Mutating a minibinder against a YwgA family protein

Our target is a bacterial YwgA family protein, with this sequence: MLKDHAKIIHAISVSGEIIGRKKLQKMIYIAKKMEFPFQERFQFHFYGPYSEELTLRVEELCNMGFLDEVKEKKGGYYQYRYTLTEAGQEFLGENTVEMPCLAIA

We start from this 83-residue minibinder: MEKNLSEFEKEIIEKLIIRLLVFLKAMGAEKEVQKRVLKKFKGYVSDEKYKEFEKDIEVIFDFLDDDGIETLVKLAIESVLKN

The two are predicted to dock like this:
Amino acid sequence: MLKDHAKIIHAISVSGEIIGRKKLQKMIYIAKKMEFPFQERFQFHFYGPYSEELTLRVEELCNMGFLDEVKEKKGGYYQYRYTLTEAGQEFLGENTVEMPCLAIA
Amino acid sequence: MEKNLSEFEKEIIEKLIIRLLVFLKAMGAEKEVQKRVLKKFKGYVSDEKYKEFEKDIEVIFDFLDDDGIETLVKLAIESVLKN
Repeated sequence: MLKDHAKIIHAISVSGEIIGRKKLQKMIYIAKKMEFPFQERFQFHFYGPYSEELTLRVEELCNMGFLDEVKEKKGGYYQYRYTLTEAGQEFLGENTVEMPCLAIA
Repeated sequence: MEKNLSEFEKEIIEKLIIRLLVFLKAMGAEKEVQKRVLKKFKGYVSDEKYKEFEKDIEVIFDFLDDDGIETLVKLAIESVLKN
């Protein structure tokens, strides 16, 4: 059951790259509110909306070799960069998903 | 002072608000403009949802840069064109 992984990879492919773990979390949060069919559940806490399921999904994508996570030092803090690998692009091509934002159940 | 709306109509409006906020940010609207636009919907959504959208404005401005907003806009355009 990799459809949820494919949805995340699709979003990243549209961006080309994503710089920042918080940015990825908040981007998917807003996309889900726009009715894109992401399944990860978000909870609000001190730092805004956050999804442990999304964190796990990203870790799984990295472990599968579909997503690169690069830790970069930026003037006294660390920043994470996310990009698709060649294998990630092939996975997306083999596992296309529809991403309607106006689907009504 | 809630408008007399069906539950379906309320759901449609809620879905439209977040898209509007995203597109306003993409067009360069500042936070105060978005807050004024949101205020126009106060009678169309519950107080709880209104508060939630106020937090969404903060999320958009605090965490989504131009690239993040552009990605959301591209996803929306792609969804319309491919579906």

However plausible they look, the structures and binding effects here are all computed, not measured.

The first round gives the binder arginine in place of Asp56 and threonine in place of Ala76. Predicted binding is greatly reduced. Asp56 had a hydrogen bond to the target's Tyr29 and a salt bridge to its Lys33, so arginine probably turns attraction into repulsion. The variant cannot be placed reliably, though, and the threonine may share the blame.

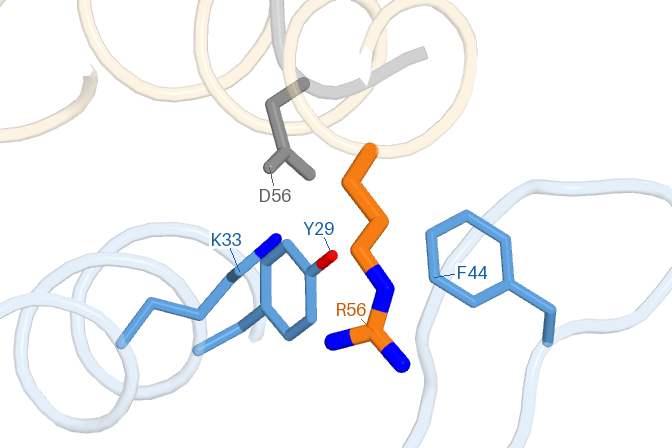
Arginine in place of Asp56, laid onto the earlier pose, with the old side chain gray, the new one orange and target Tyr29, Lys33 and Phe44 blue. In every panel, a dashed line is a polar contact in that particular model; the description keeps to bonds found in a majority of the models.

Back on the starting design, we try lysine in place of both Arg19 and Glu78. Predicted binding is essentially unchanged. Hydrogen bonds to the target's His10 and Met34 backbone give way to salt bridges with its Glu35 and a hydrogen bond to its Leu102 backbone. The trade seems even, and we keep neither mutation.

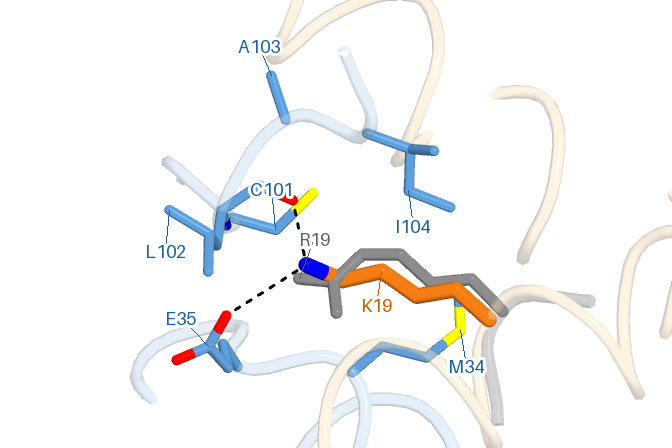
Lysine in place of Arg19, with target Met34, Glu35 and Leu102.

Next come leucine in place of Phe53 and glutamine in place of Asn83. The modelled interaction gets stronger, and this becomes the running best. Neither position makes much contact before or after, so the direct contacts don't explain the gain. A new salt bridge between binder Lys15 and target Glu35 may contribute.

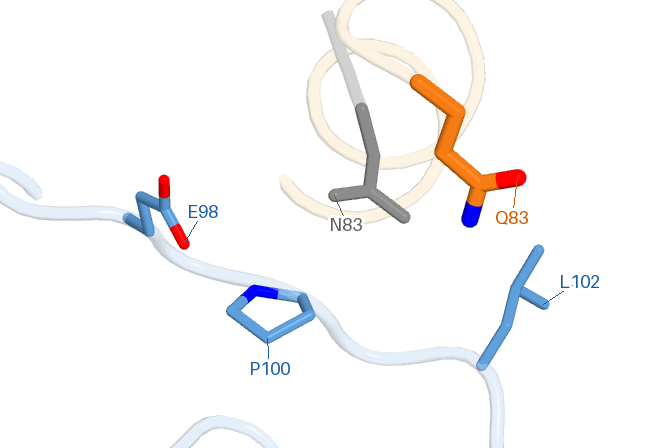
Glutamine in place of Asn83, with target Glu98, Pro100 and Leu102.

Round four puts glutamate in place of Leu75 and threonine in place of Val80. This is predicted to impair binding severely, and no trustworthy arrangement of the complex emerges. Leu75 lay against the target's Val14 and Phe36, while Val80 only grazed its Leu102. Putting a charge on that greasy patch is the likelier problem.

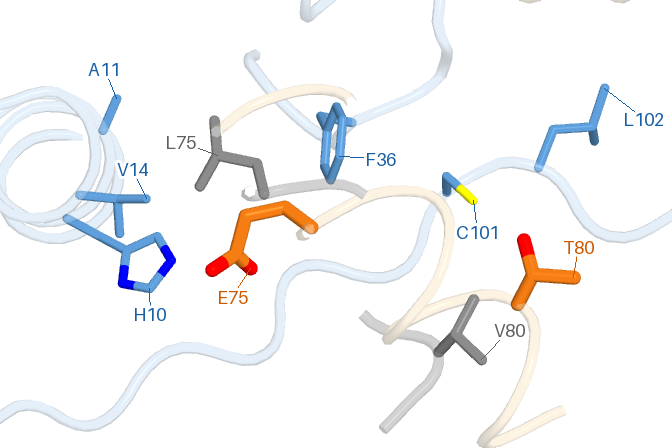
Glutamate in place of Leu75 and threonine in place of Val80, with target Val14, Phe36 and Leu102.

Now take leucine in place of Arg19 and phenylalanine in place of Leu72. The pair underperforms badly in silico. Arg19 had hydrogen bonds to the target's backbone, which a leucine side chain cannot make, and Leu72 nestled among target Met27, Ile30, Ala31 and Met34, where a ring may be too bulky. Without a dependable structure, both explanations are tentative.

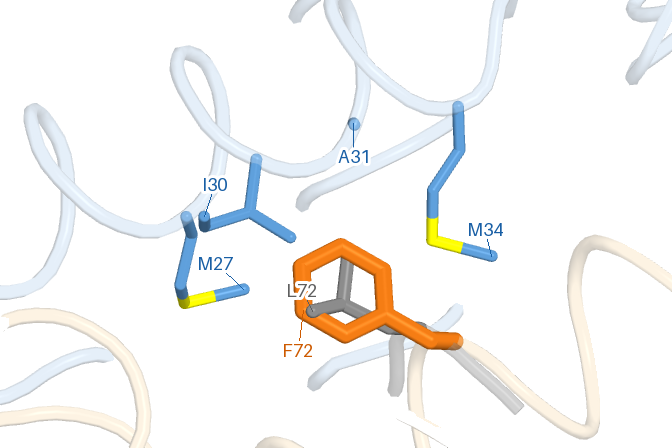
Phenylalanine in place of Leu72, with target Met27, Ile30, Ala31 and Met34.

With glutamate in place of Ile12 and leucine in place of Phe63, the modelled interaction gets weaker. Phe63 rested on the target's Lys22 and Lys26, whose long hydrocarbon stems suit an aromatic ring, and leucine reaches only Lys26. The new glutamate also sits near target Glu35, a like charge, so we have two suspects.

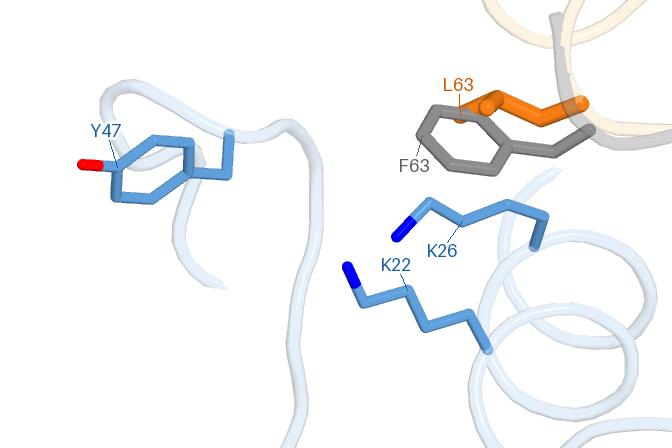
Leucine in place of Phe63, with target Lys22, Lys26 and Tyr47.

Round seven repeats leucine in place of Phe63, now with threonine in place of Ile12. Predicted binding is again reduced. Threonine is uncharged and has no lasting contact with the target, while the contact with target Lys22 is still missing and binder Leu64 leaves target Ile30. That points toward the lost ring.

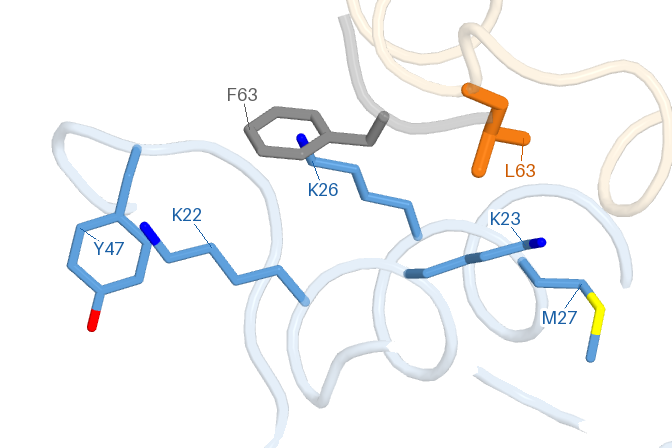
Leucine in place of Phe63, with target Lys22, Lys23, Lys26 and Met27.

Then we try isoleucine in place of Val59 and tyrosine in place of Ala76. This outperforms the running best in silico, and both mutations carry forward. Isoleucine keeps valine's contacts with target Lys26, Ile30 and Pro49 and adds Tyr29. Tyrosine settles against target Met34 and Cys101, which alanine only brushed. Fuller packing seems to outweigh some losses elsewhere, including a hydrogen bond to target Ser15, though we can't credit either mutation alone.

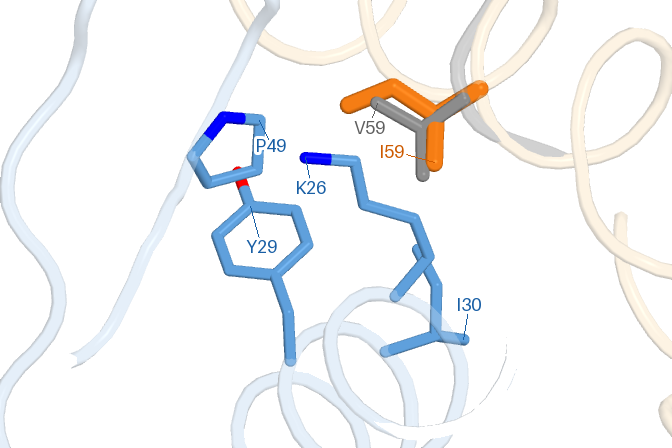
Isoleucine in place of Val59, with target Lys26, Tyr29, Ile30 and Pro49.

Round nine has phenylalanine in place of Leu72 and leucine in place of Glu78. The modelled interaction gets much weaker. The ring touches the same residues as Leu72 did, but binder Ile18, Asp56 and Ile60 all come away from target Ile30, as though it wedges the surfaces apart. The hydrogen bond from Glu78 to target His10 goes too.

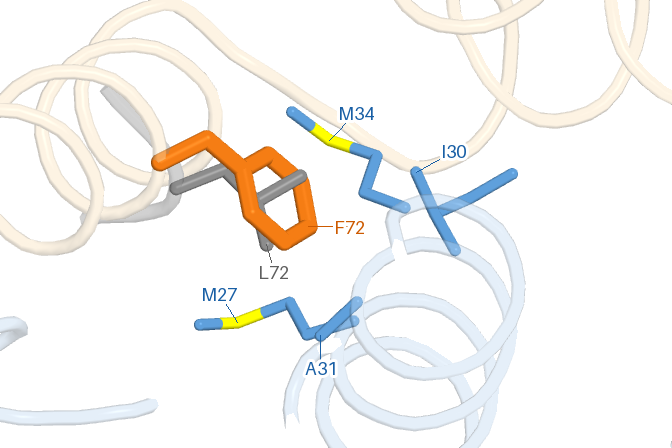
Phenylalanine in place of Leu72, with target Met27, Ile30, Ala31 and Met34.

What about glutamate in place of Arg19 and lysine in place of Leu64? Together they are predicted to impair binding. Leu64, in a binder loop, covered target Lys26, Met27 and Ile30. Lysine finds no stable contact there, perhaps because its charge suits neither greasy nor positive neighbours. The glutamate still touches target Met34 but lacks arginine's hydrogen bond to the backbone.

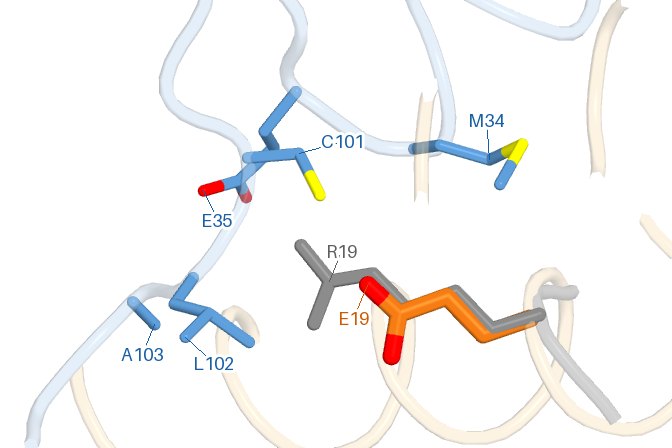
Glutamate in place of Arg19, with target Met34, Glu35 and Cys101.

On the binder's first helix, we now put aspartate in place of Lys15 and glutamate in place of Ile18. Predicted binding is reduced. A salt bridge with target Glu35 becomes a meeting of like charges, and binder position 18 loses target Ile30 and Met34, keeping only Lys33. Either change could account for the result.

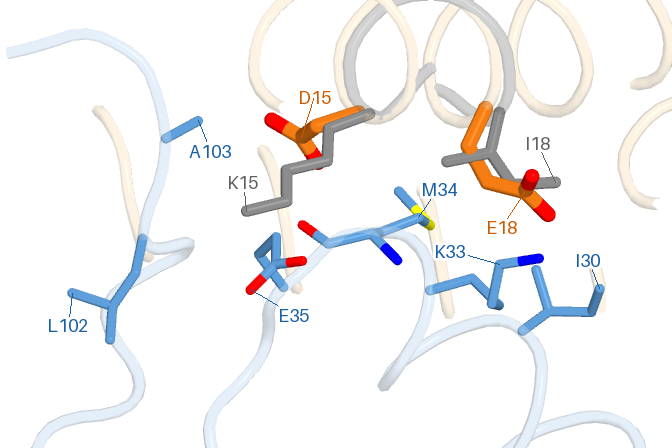
Aspartate in place of Lys15 and glutamate in place of Ile18, with target Ile30, Lys33, Met34 and Glu35.

Round twelve brings tyrosine in place of Leu72 and leucine in place of Lys74. It underperforms in silico by a wide margin. Position 74 touches target Val14 either way. Tyrosine adds a hydrogen bond to the backbone of target Met27, yet binder Ile18 and Leu64 lose hold of target Ile30. Each variant with a ring at 72 has fared badly, whatever the accompanying mutation, which suggests a site sized for leucine.

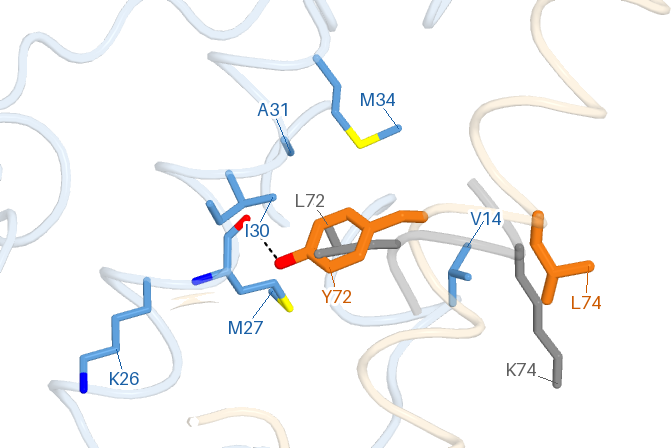
Tyrosine in place of Leu72 and leucine in place of Lys74, with target Val14, Met27, Ile30 and Met34.

Arginine in place of Glu78 and methionine in place of Gln83 leave predicted binding about the same, so the running best stands. Arginine swaps the hydrogen bond with target His10 for one with Ser13 and leans on Val14, while methionine hardly reaches the target. Position 78 appears to accept long polar side chains of either charge.

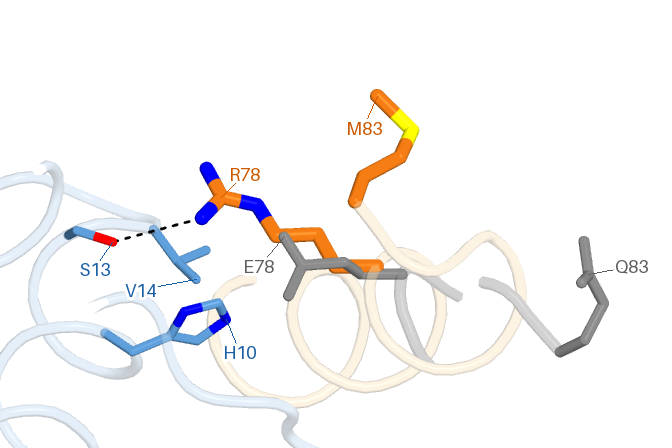
Arginine in place of Glu78 and methionine in place of Gln83, with target His10, Ser13 and Val14.

Next we have glutamine in place of Arg19 and glutamate in place of Asp67. Predicted binding is roughly unchanged, and neither is kept. The longer acid reaches the target's Ile18, the backbone of its Ile19 and, through a salt bridge, its Lys23. It also approaches the negative target Glu17, and glutamine lacks the hydrogen bond to target Met34, so gains and losses may cancel.

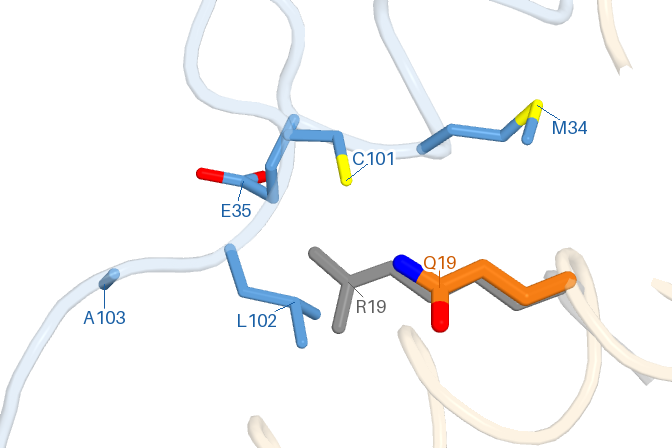
Glutamine in place of Arg19, with target Met34, Glu35 and Cys101.

Round fifteen combines leucine in place of Phe63 with alanine in place of Leu64. The modelled interaction gets weaker. Leucine again misses target Lys22, although it picks up Met27, and alanine seems too short to cover target Lys26, Met27 and Ile30. A new salt bridge from binder Asp62 to target Lys26 apparently cannot make up the difference.

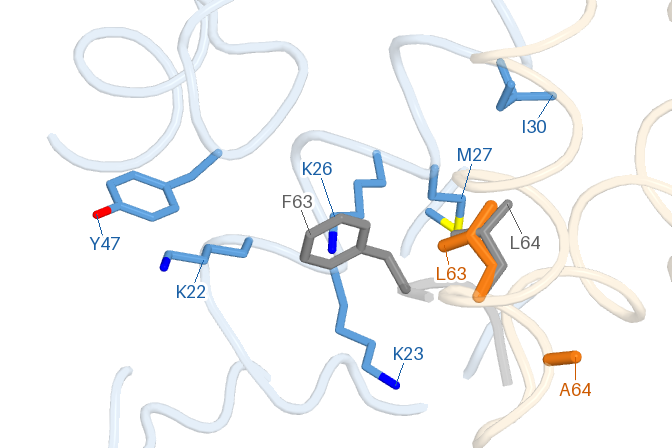
Leucine in place of Phe63 and alanine in place of Leu64, with target Lys22, Lys26, Met27 and Ile30.

With methionine in place of Arg19 and leucine in place of Ser79, predicted binding is reduced. Methionine touches target Met34 without the hydrogen bond, and position 79 shifts from target Pro100 to Phe36. The glutamine variant lost that same bond at no net cost, which casts some suspicion on the leucine, but the contacts don't settle it.

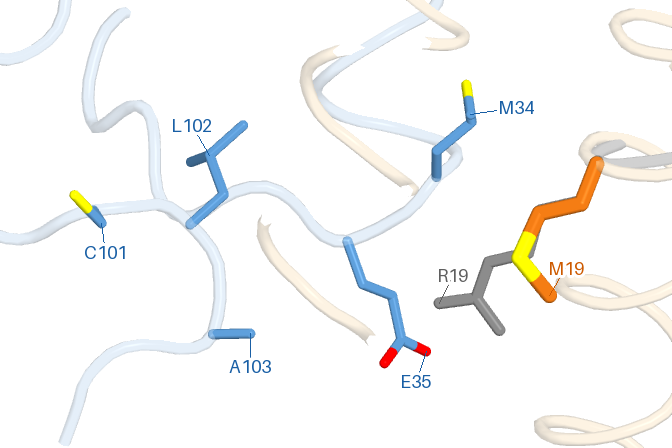
Methionine in place of Arg19, with target Met34, Glu35 and Cys101.

Now consider tyrosine in place of Ile59 and leucine in place of Tyr76. This pair underperforms in silico. The new tyrosine touches target Tyr29, Gly48 and Pro49 but gives up Lys26 and Ile30. The leucine preserves the contacts with target Met34 and Cys101 and adds Phe36, so a poor fit at 59 looks the likelier cause.

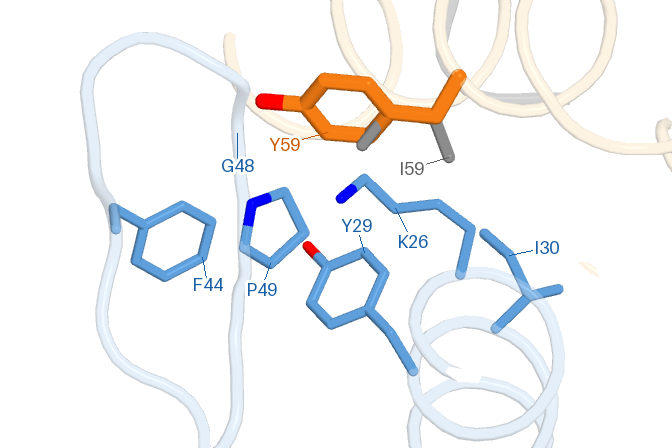
Tyrosine in place of Ile59, with target Lys26, Tyr29, Ile30, Gly48 and Pro49.

Round eighteen puts leucine in place of Asp56 and asparagine in place of Asp65. This is predicted to impair binding greatly. The salt bridges to target Lys33 and Lys23 disappear, along with the hydrogen bond to its Tyr29, and packing around its Ile30 thins. Those lysines seem to need acidic partners, though we can't separate the two effects.

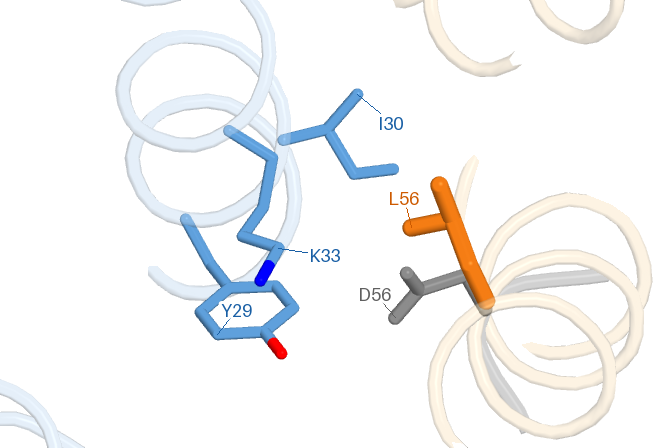
Leucine in place of Asp56, with target Tyr29, Ile30 and Lys33.

The overall best, then, is the design from round eight, which far outperforms the start in silico. It has leucine in place of Phe53, isoleucine in place of Val59, tyrosine in place of Ala76 and glutamine in place of Asn83.

Here is its sequence: MEKNLSEFEKEIIEKLIIRLLVFLKAMGAEKEVQKRVLKKFKGYVSDEKYKELEKDIEIIFDFLDDDGIETLVKLYIESVLKQ

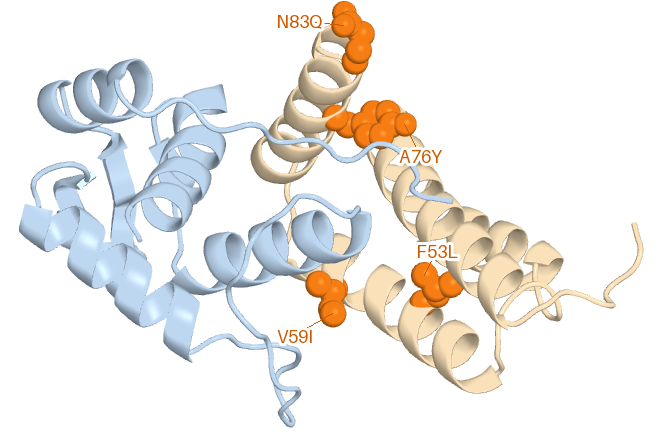
The whole final complex, with the target pale blue, the binder pale orange and the side chains that differ from the start as orange spheres.

So what does this target want? The predictions favor a snug hydrophobic cover over its Met27, Ile30 and Met34, supplied by binder Ile18, Ile59, Ile60, Leu64 and Leu72. They favor extending that cover with binder Tyr76 against target Met34 and Cys101, Leu75 against target Val14 and Phe36, and the ring of Phe63 along target Lys22 and Lys26.

Around this core they favor complementary charges: binder Asp56 for target Lys33, Asp65 for target Lys23 and Lys15 for target Glu35. Binder positions 19 and 78 seem to tolerate some other long polar side chains. Since the mutations came in pairs, each of these preferences is an inference. On that footing, the predictions argue against aromatic rings at binder positions 59 and 72, smaller side chains at 63 and 64, charges at 18, 64 and 75, and removing or reversing the charges at 15, 56 and 65.